The binder covers a largely helical surface of the sucrose operon repressor, a bacterial protein from Bacillota. Aromatic and leucine side chains form a hydrophobic patch there, bordered by charged residues and exposed backbone. All structures here come from computer models, and every effect on binding is predicted from those modelled interfaces rather than measured.

Target sequence: MPVLQGILGVCVCCIPRTAGIRCAAGHTVIEHTANQRTANESEGMDMSSRKITMDDIANMAGVTKSTVSRYFNGGSVKESTRERIQEIIREYNYEPNTFARLKAKESNVIGVVLPTLNSKVSSRVVTSIGRYLREQGYETLIKDSDHSVDLELKNIQRLITLKVDGIILSAITITEAHRNLIQESPVPVVVAAQEYDGGISIVHDDYGAGKAMGVRVGRAAPARVGYMGVSGLDVAVGLNRKQGVMDGLKECGVKNVVTATGDYSYASGICMAEEILDQGPVDAIICATDRLAFGAYHVLGERGLRIPEDVSVAGFGGYDESTLLKPELTTLRFDSYGLGYLGAETILKMIHREPVPKKQIVDYRIIEGGSVKK

Starting minibinder, 74 residues: MSDDFDREAYEEARRIVRRPRGLSEQQRSVHAAFLQMALRELPGEEDARRAAERYRGGDSEAVREALALLARRR

Predicted starting complex, target first:
Amino acid sequence: MPVLQGILGVCVCCIPRTAGIRCAAGHTVIEHTANQRTANESEGMDMSSRKITMDDIANMAGVTKSTVSRYFNGGSVKESTRERIQEIIREYNYEPNTFARLKAKESNVIGVVLPTLNSKVSSRVVTSIGRYLREQGYETLIKDSDHSVDLELKNIQRLITLKVDGIILSAITITEAHRNLIQESPVPVVVAAQEYDGGISIVHDDYGAGKAMGVRVGRAAPARVGYMGVSGLDVAVGLNRKQGVMDGLKECGVKNVVTATGDYSYASGICMAEEILDQGPVDAIICATDRLAFGAYHVLGERGLRIPEDVSVAGFGGYDESTLLKPELTTLRFDSYGLGYLGAETILKMIHREPVPKKQIVDYRIIEGGSVKK
Amino acid sequence: MSDDFDREAYEEARRIVRRPRGLSEQQRSVHAAFLQMALRELPGEEDARRAAERYRGGDSEAVREALALLARRR
């Protein structure tokens, strides 16, 4: 199944599944994990071979389950009772059930919904969310939507049912069902990676990024530029990024731009590069994503055209693999750590009823390779 | 291991292994990028990068070793 690269920046295709996010140590339980091995990692004690329960602790300490619950939730308990509970916890290596804490009035848990955990972009977003929230005394509960809009909606509802304090939603798309669910939510929701006019969103500046790259390529005064884009159904990449590139080129006096449109695949990149070059020579090709740029490199290589001497090539995404290209690809990377920090900061402000901007925009930077003329 | 399997990169990596020599470094660099993409699902992602760099430099044996590792994991 193809991964949509570069669409919506930190968003849909740039949010990877984080390999091996373990629930046992510092991260909140990840429901989508194939192993489903949450609390079952406790091993091998000859007592019950299983973890003791809060009921067991209450019985051993000679108190009610309510008293044990107050101990774990920071409530008042007699010192002698506290000491007994602490000794039992130590002796049996008991860890409180996070689900039981979620039943409290204020859970100090933030839900995070992502289309995937398996990309470097998603990894950076999740890392910064987790770091910021942990410093503020919050745990995260991460739900992977596996690129399914239906599962995404179910994950939002599950988090609401679990009474998390707020939700950071990195949406695949925003449908009417999303709007209804967010509007009816008893907890704040921040939408990341998609513009959402019904509430609070944090987005990439695809237009500004496109314009910066258009200027970067255009300042070399190319006579004719090819643009390899994607469908306008993707508003951020297909429309806004493209328009930014066109405006940046125009600002530099570039008058002749040939466009091709396809999907995000390498095969589509090949087809688009061939389509552009079959219409005549170009001095540069700007690709909506790095994967499309790999297609451009392939076609230029087969035609014996040197990069950048004969044709400049630029991309978007800043993939690690793009640094293997010869020459290295000039590309653009959005601030994935910044998106995570903004999301975490914003959701906490909303929980605390502090004012937040309706829309916030993350930074980007051009990564100079060697693929674009100076 | 991640479930985010890049099928396009994997299929392209397999086609690369079957193709003969005669490529420029620029052409091999596109293949190297795809080899790294295909191999990033393996433990030891740095090993995938080194294999791709060796292929880019003309060492096709690294490609076979890396793809054999991938086939065992899938």
């Amino acid at each position: 199944m193809p991964v949509l690269q570069g669409i919506l920046g930190v968003c849909v295709c740039c949010i990877p599944r984080t390999a091996g996010i373990r629930c046992a140590a510092g991260h909140t339980v990840i429901e989508h994990t194939a192993n489903q091995r949450t609390a079952n990692e406790s091993e091998g004690m000859d007592m019950s071979s299983r973890k003791i329960t809060m009921d067991d602790i209450a019985n051993m300490a000679g108190v009610t389950k309510s008293t044990v619950s107050r101990y774990f939730n920071g409530g008042s308990v007699k010192e002698s009772t506290r000491e007994r509970i602490q000794e039992i916890i130590r002796e049996y290596n008991y860890e409180p059930n996070t689900f039981a804490r979620l039943k409290a009035k204020e859970s100090n848990v933030i839900g995070v919904v992502l289309p995937t955990l398996n990309s470097k972009v998603s990894s950076r977003v999740v890392t910064s969310i987790g770091r910021y929230l942990r410093e503020q005394g919050y745990e995260t509960l991460i739900k992977d939507s596996d690129h399914s809009v239906d599962l995404e909606l179910k994950n939002i509802q599950r988090l609401i049912t679990l009474k998390v304090d707020g939700i950071i939603l990195s949406a695949i798309t925003i449908t009417e069902a999303h709007r209804n669910l967010i509007q009816e939510s008893p907890v704040p929701v921040v939408v990341a990676a998609q513009e959402y006019d019904g509430g609070i969103s944090i987005v990439h500046d695809d237009y500004g990024a496109g314009k910066a790259m258009g200027v970067r390529v255009g300042r070399a005064a190319p006579a004719r530029v090819g643009y390899m884009g994607v469908s306008g159904l993707d508003v951020a990449v297909g429309l806004n990024r493209k328009q930014g590139v066109m405006d940046g080129l125009k600002e530099c006096g570039v008058k002749n731009v040939v466009t091709a449109t396809g999907d995000y695949s390498y095969a589509s990149g090949i087809c688009m590069a061939e389509e552009i070059l079959d219409q005549g020579p170009v001095d540069a090709i700007i690709c909506a994503t790095d994967r499309l740029a790999f297609g451009a490199y392939h076609v230029l290589g087969e035609r014996g055209l040197r990069i950048p001497e004969d044709v400049s090539v630029a991309g978007f995404g800043g993939y690690d693999e793009s640094t293997l290209l010869k020459p290295e690809l000039t590309t653009l990377r959005f601030d994935s750590y910044g998106l995570g920090y903004l999301g975490a900061e914003t959701i906490l402000k909303m929980i605390h009823r502090e004012p937040v901007p309706k829309k916030q925009i993350v930074d980007y930077r051009i990564i100079e390779g060697g693929s674009v003329k100076k | 291991m991640s479930d985010d399997f890049d099928r396009e990169a994997y299929e392209e990596a397999r086609r690369i292994v079957r193709r003969p020599r005669g490529l420029s470094e620029q052409q091999r660099s596109v293949h190297a990028a795809f080899l790294q993409m295909a191999l990033r699902e393996l433990p030891g992602e740095e090993d995938a990068r080194r294999a791709a760099e060796r292929y880019r430099g003309g060492d096709s044996e690294a490609v076979r070793e890396a793809l054999a590792l991938l086939a065992r994991r899938r």

The binder's second helix lies across target Tyr266, Phe294, Leu324 and Leu325. Its first helix and the preceding loop reach target Arg291, while its third helix runs beside the target stretch from Asp320 to Lys326. Below, residues numbered above 100 belong to the target, and lower numbers belong to the binder unless stated otherwise. Each mutant is made from, and compared with, the best design so far, called the template.

## Mutant 1: Q36S+R40W

Does Q36S+R40W strengthen the binder's hold on the target? No, predicted binding gets weaker. On helix 2, Gln36 rests against target Glu321 and Leu324, and Arg40 forms a salt bridge with Glu321. The short serine scarcely reaches either partner, and tryptophan finds no lasting contact. Reduced cover over this part of the target is a plausible cause, though the two mutations cannot be judged separately.

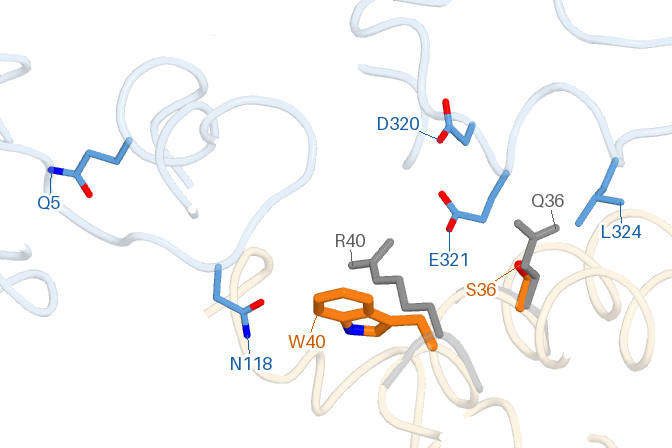
Q36S+R40W near target Asp320, Glu321 and Leu324, with old side chains in gray, new ones in orange and target residues in blue. Here and below, any dashes link polar atoms that lie close in one sampled model; a bond that most other predictions lack is treated as absent in the text.

## Mutant 2: R7K+A33P

Would R7K+A33P hurt the binder's grip? Yes, it is predicted to weaken binding greatly. Arg7 on helix 1 has no stable partner on the target, but Ala33 sits against Phe294 and Glu321. The mutant cannot be placed reliably, so its contacts are unknown. Proline lacks the backbone hydrogen that a helix needs for hydrogen bonding, which makes distortion of helix 2 a reasonable suspicion.

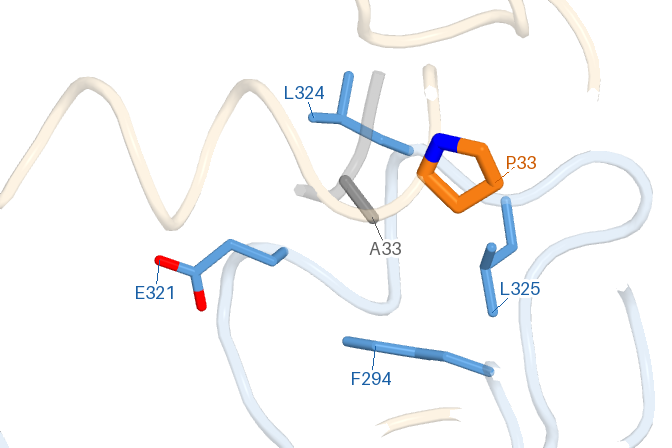
A33P laid onto the template's pose, beside target Phe294, Glu321, Leu324 and Leu325.

## Mutant 3: E25L+R40Q

Is E25L+R40Q a stronger binder than the template, or a weaker one? Neither; it is predicted to bind about equally, and the template stays. Leu25 leans on target Lys326 just as Glu25 does. Gln40 gives up the salt bridge to Glu321, suggesting that this bridge is dispensable unless the leucine compensates. That also shifts suspicion in the first mutant toward the serine or the bulky tryptophan.

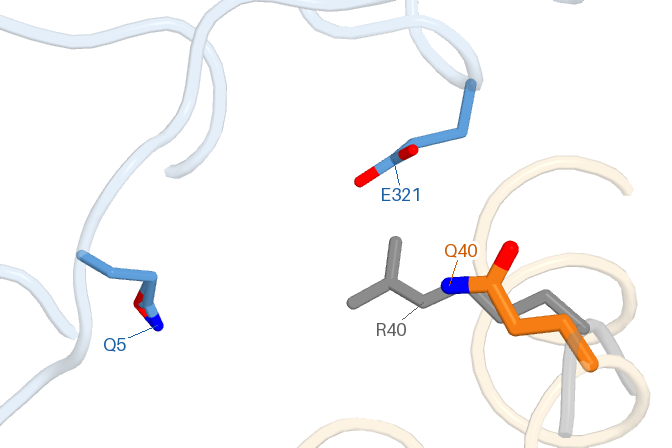
R40Q with target Gln5 and Glu321.

## Mutant 4: F34L+R49W

Should we expect F34L+R49W to keep, gain or lose binding? It is likely to keep it, so the template is unchanged. Phe34 on helix 2 touches target Tyr266 and Phe294, whereas leucine reaches only Tyr266. On helix 3, Arg49 hydrogen-bonds to Thr323 and the backbone of Asp320; tryptophan drops those bonds and lies against Asp320 and Leu324. Its broad ring may offset the losses, although the binder also shifts position.

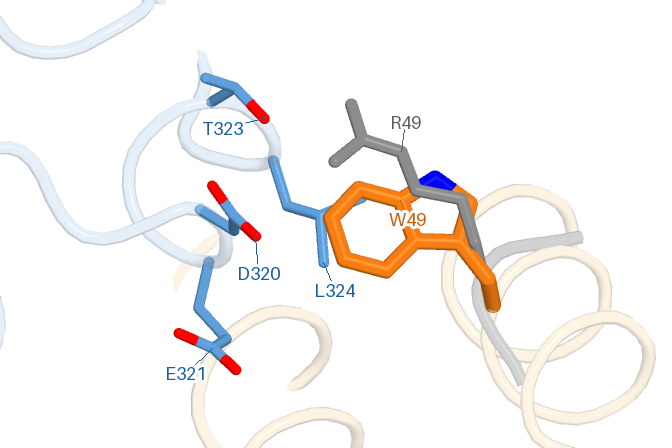
R49W with target Asp320, Glu321, Thr323 and Leu324.

## Mutant 5: E8L+A33Y

Does E8L+A33Y tighten the binder's hold? No, modelled binding weakens. Glu8 on helix 1 touches target Ser265 and Tyr266, accepts hydrogen bonds from the backbone of Tyr266 and Ala267, and pairs with Arg291. Leucine retains only the packing against Tyr266. Tyr33 keeps alanine's neighbours, but the binder moves: Asp6 loses its own salt bridge to Arg291, Asp4 leaves Asn118 and Val30 leaves Tyr266. A new hydrogen bond from Gln27 to the backbone of Gly301 appears insufficient to repay these losses.

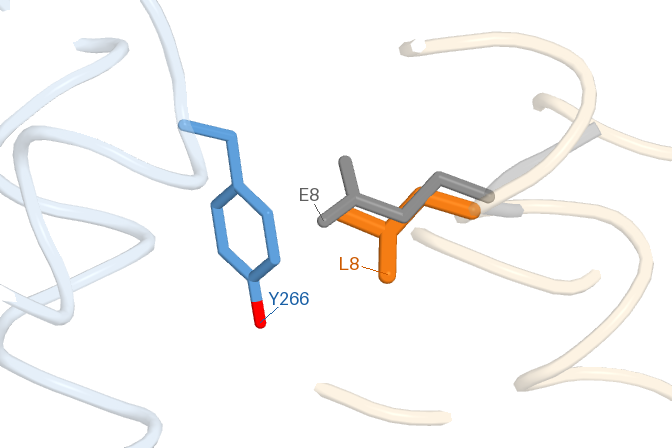
E8L beside target Tyr266, with the old binder laid onto the new pose.

## Mutant 6: E12I+R56Y

Would E12I+R56Y loosen the binder's grip? Yes, the predicted loss is large. Glu12 on helix 1 lies against target Tyr266. Arg56 on helix 3 touches Leu324 and Lys326 and donates a hydrogen bond to the Leu324 backbone. Both helices flanking helix 2 thus change at once, but with no trustworthy placement for the mutant, the contacts cannot tell us which change matters.

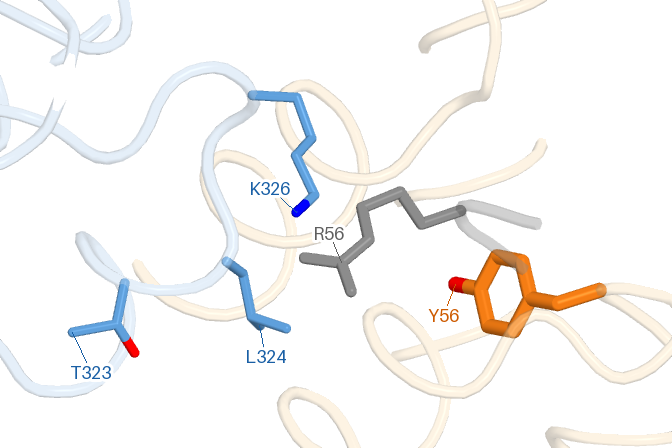
R56Y laid onto the template's pose, near target Thr323, Leu324 and Lys326.

## Mutant 7: E45Q+R56I

Which better describes E45Q+R56I, stronger than the template or weaker? Neither; computed binding is about the same, and the mutations are not kept. On helix 3, Gln45 loses glutamate's salt bridge to target Lys120. Ile56 still touches Leu324 and Lys326 but makes no hydrogen bond, and Arg49 loses its bond to the Asp320 backbone. Preserving the packing while removing a positive charge beside Lys326 may balance these costs.

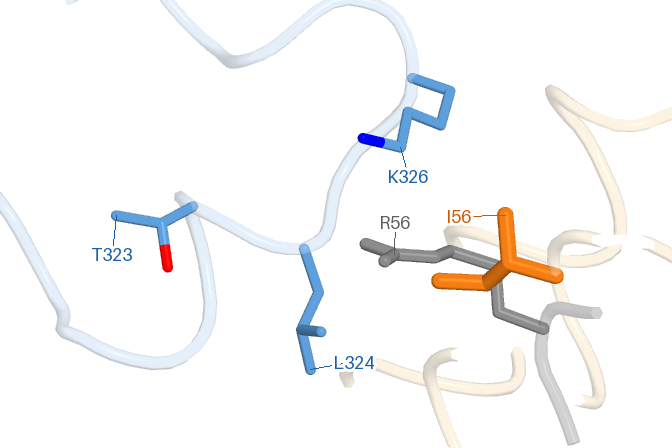
R56I with target Thr323, Leu324 and Lys326.

## Mutant 8: E8M+E25P

Is E8M+E25P expected to keep, gain or lose binding? It is likely to lose binding. Methionine holds none of Glu8's contacts, and Pro25 on helix 2 only grazes target Lys326. The binder shifts, again separating Asp6 from Arg291 and Asp4 from Asn118. The resemblance to the E8L mutant suggests that Glu8 anchors this end of the binder, though proline may contribute to the loss.

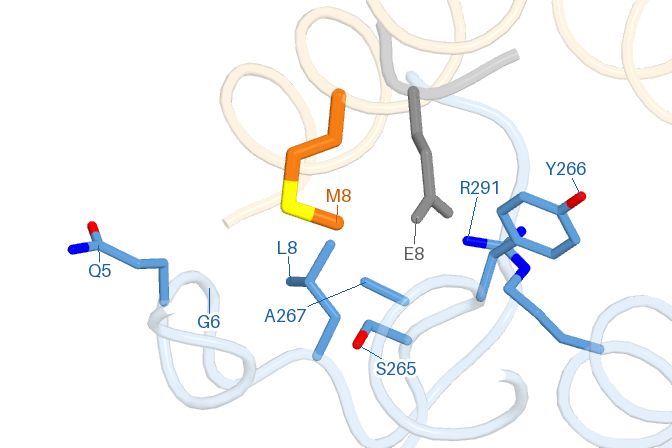
E8M with target residues including Ser265, Tyr266, Ala267 and Arg291.

## Mutant 9: M37F+A52K

Does M37F+A52K strengthen binding? No, predicted binding becomes far weaker. Met37 on helix 2 fits against target Phe294 and Glu321, while Ala52 on helix 3 just brushes Leu324. A rigid ring and a long charged chain could each be hard to accommodate here. That remains a guess, because the model finds no dependable arrangement for this complex.

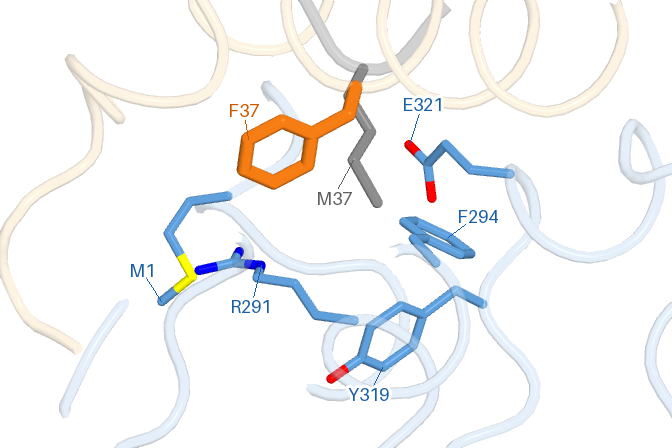
M37F with target residues including Arg291, Phe294, Tyr319 and Glu321.

## Mutant 10: M37H+R49N

Would M37H+R49N hurt the binder's hold? Yes, it is expected to weaken it severely. His37 gains a hydrogen bond to target Glu321 but abandons methionine's contact with Phe294. The short Asn49 loses arginine's links to Asp320, Thr323 and Leu324. As the binder moves, Glu8 also leaves Ser265 and Asp4 leaves Asn118. The new polar contact seems a poor exchange for so much lost support.

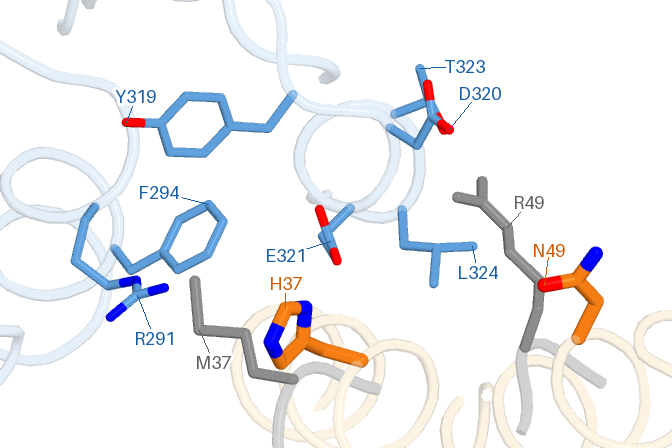
M37H+R49N with target residues including Phe294, Asp320, Glu321, Thr323 and Leu324.

## Mutant 11: A33V+Q36M

Is A33V+Q36M a stronger or a weaker binder than the template? It is predicted to be stronger, and it becomes the new template. Val33 keeps alanine's contacts with target Phe294 and Glu321 and also reaches Leu325. Met36 covers Glu321 and Leu324 as glutamine does, but with a less polar chain that suits the leucine. Better filling of the hydrophobic patch probably outweighs Asp4's lost contact with Asn118, although neither mutation is tested alone.

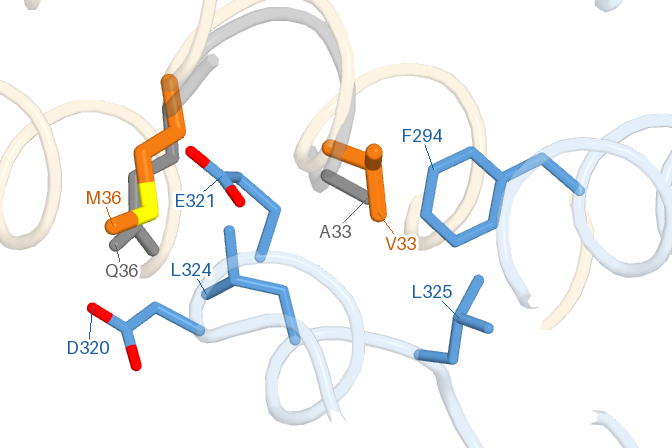
A33V+Q36M with target Phe294, Asp320, Glu321, Leu324 and Leu325.

## Mutant 12: S2H+R49I

Should S2H+R49I keep, gain or lose binding relative to this new template? It is likely to lose binding. Position 2, in the opening loop, makes no lasting contact as either serine or histidine. Ile49 forfeits arginine's hydrogen bonds to target Asp320 and Thr323 along with its packing against Leu324, making it the likelier cause. Reach may be what counts here, since tryptophan stays in contact while asparagine and isoleucine do not.

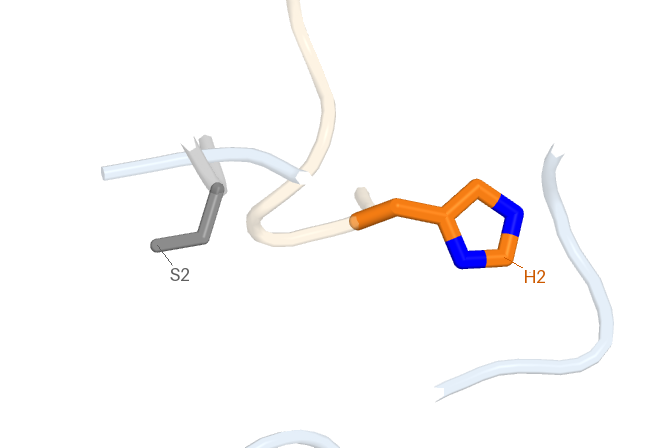
S2H with the old binder laid onto the new pose and no target residue close enough to draw.

## Mutant 13: E8L+R56Q

Does E8L+R56Q improve the binder's hold? No, computed binding gets weaker. Gln56 preserves the hydrogen bond to the target's Leu324 backbone but loses arginine's packing against Leu324 and Lys326. Leu8 has no stable contact, Asp6 parts from Arg291 and Glu12 from Tyr266. Phe5 now touches Arg291, and Asp4 escapes the like charge of Asp146, apparently without making up the difference. The result again points toward Glu8, with Gln56 possibly sharing the cost.

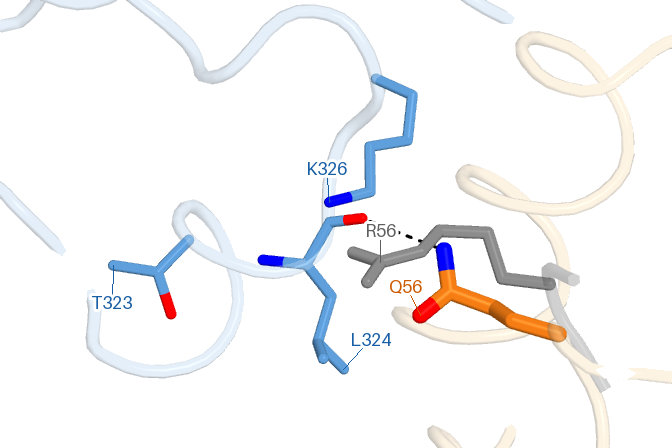
R56Q with target Thr323, Leu324 and Lys326.

## Mutant 14: H31Y+P43E

Would H31Y+P43E hurt the binder's grip? No, it is predicted to improve it, and this mutant becomes the template. Both positions lie on helix 2, and neither holds a steady contact with the target before or after. Elsewhere, Ala52 settles against Leu324. The contacts explain little here; replacing proline might steady the helix and help position its neighbour, but either mutation could be responsible.

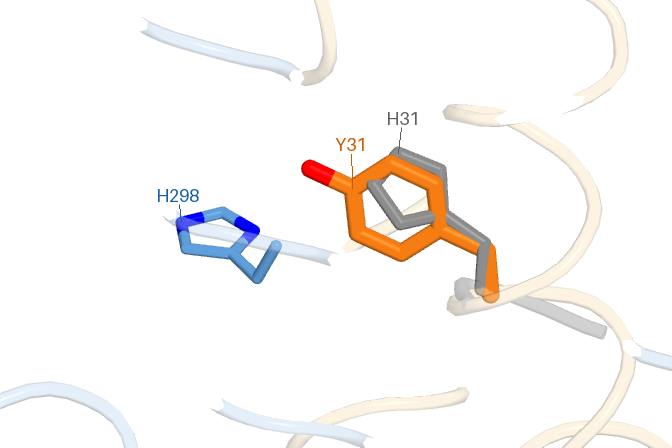
H31Y beside target His298.

## What the target favors

The best design carries A33V+Q36M together with H31Y+P43E. It is predicted to bind far better than the starting design, and its interface is modelled with confidence.

Final sequence: MSDDFDREAYEEARRIVRRPRGLSEQQRSVYAVFLMMALRELEGEEDARRAAERYRGGDSEAVREALALLARRR

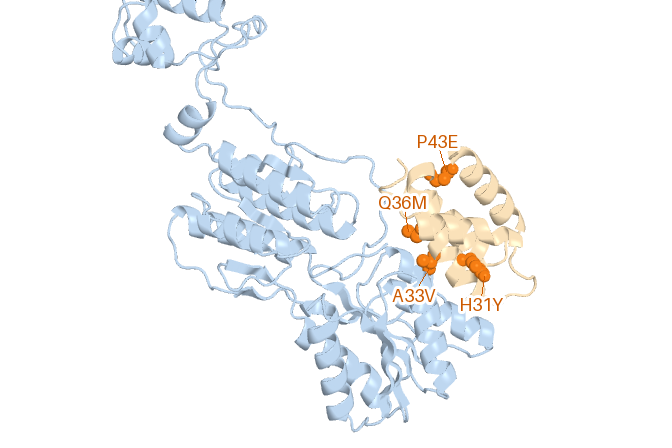
The final complex, with the target in pale blue, the binder in pale orange and side chains that differ from the start as orange spheres.

The predictions favor an intact helix 2 that lays hydrophobic side chains over target Tyr266, Phe294, Leu324 and Leu325. Binder Val30, Val33, Phe34 and Met36 provide this cover, with Met37 alongside against Glu321. At one edge, the models prefer glutamate at binder position 8, where it meets both target backbone and Arg291, supported by Asp6. At the other, they favor a long or broad side chain at position 49 and one at position 56 that stays against Leu324 and Lys326. Tyr31 and Glu43 are worth keeping as a pair despite their lack of direct contacts, while the salt bridges from positions 40 and 45 appear negotiable.

Because every mutant combines two mutations, the warnings are inferences. The predictions argue against a hydrophobic residue at position 8, proline or tyrosine at 33, a very short side chain at 36, a ring at 37, and anything at 49 too short to reach the target.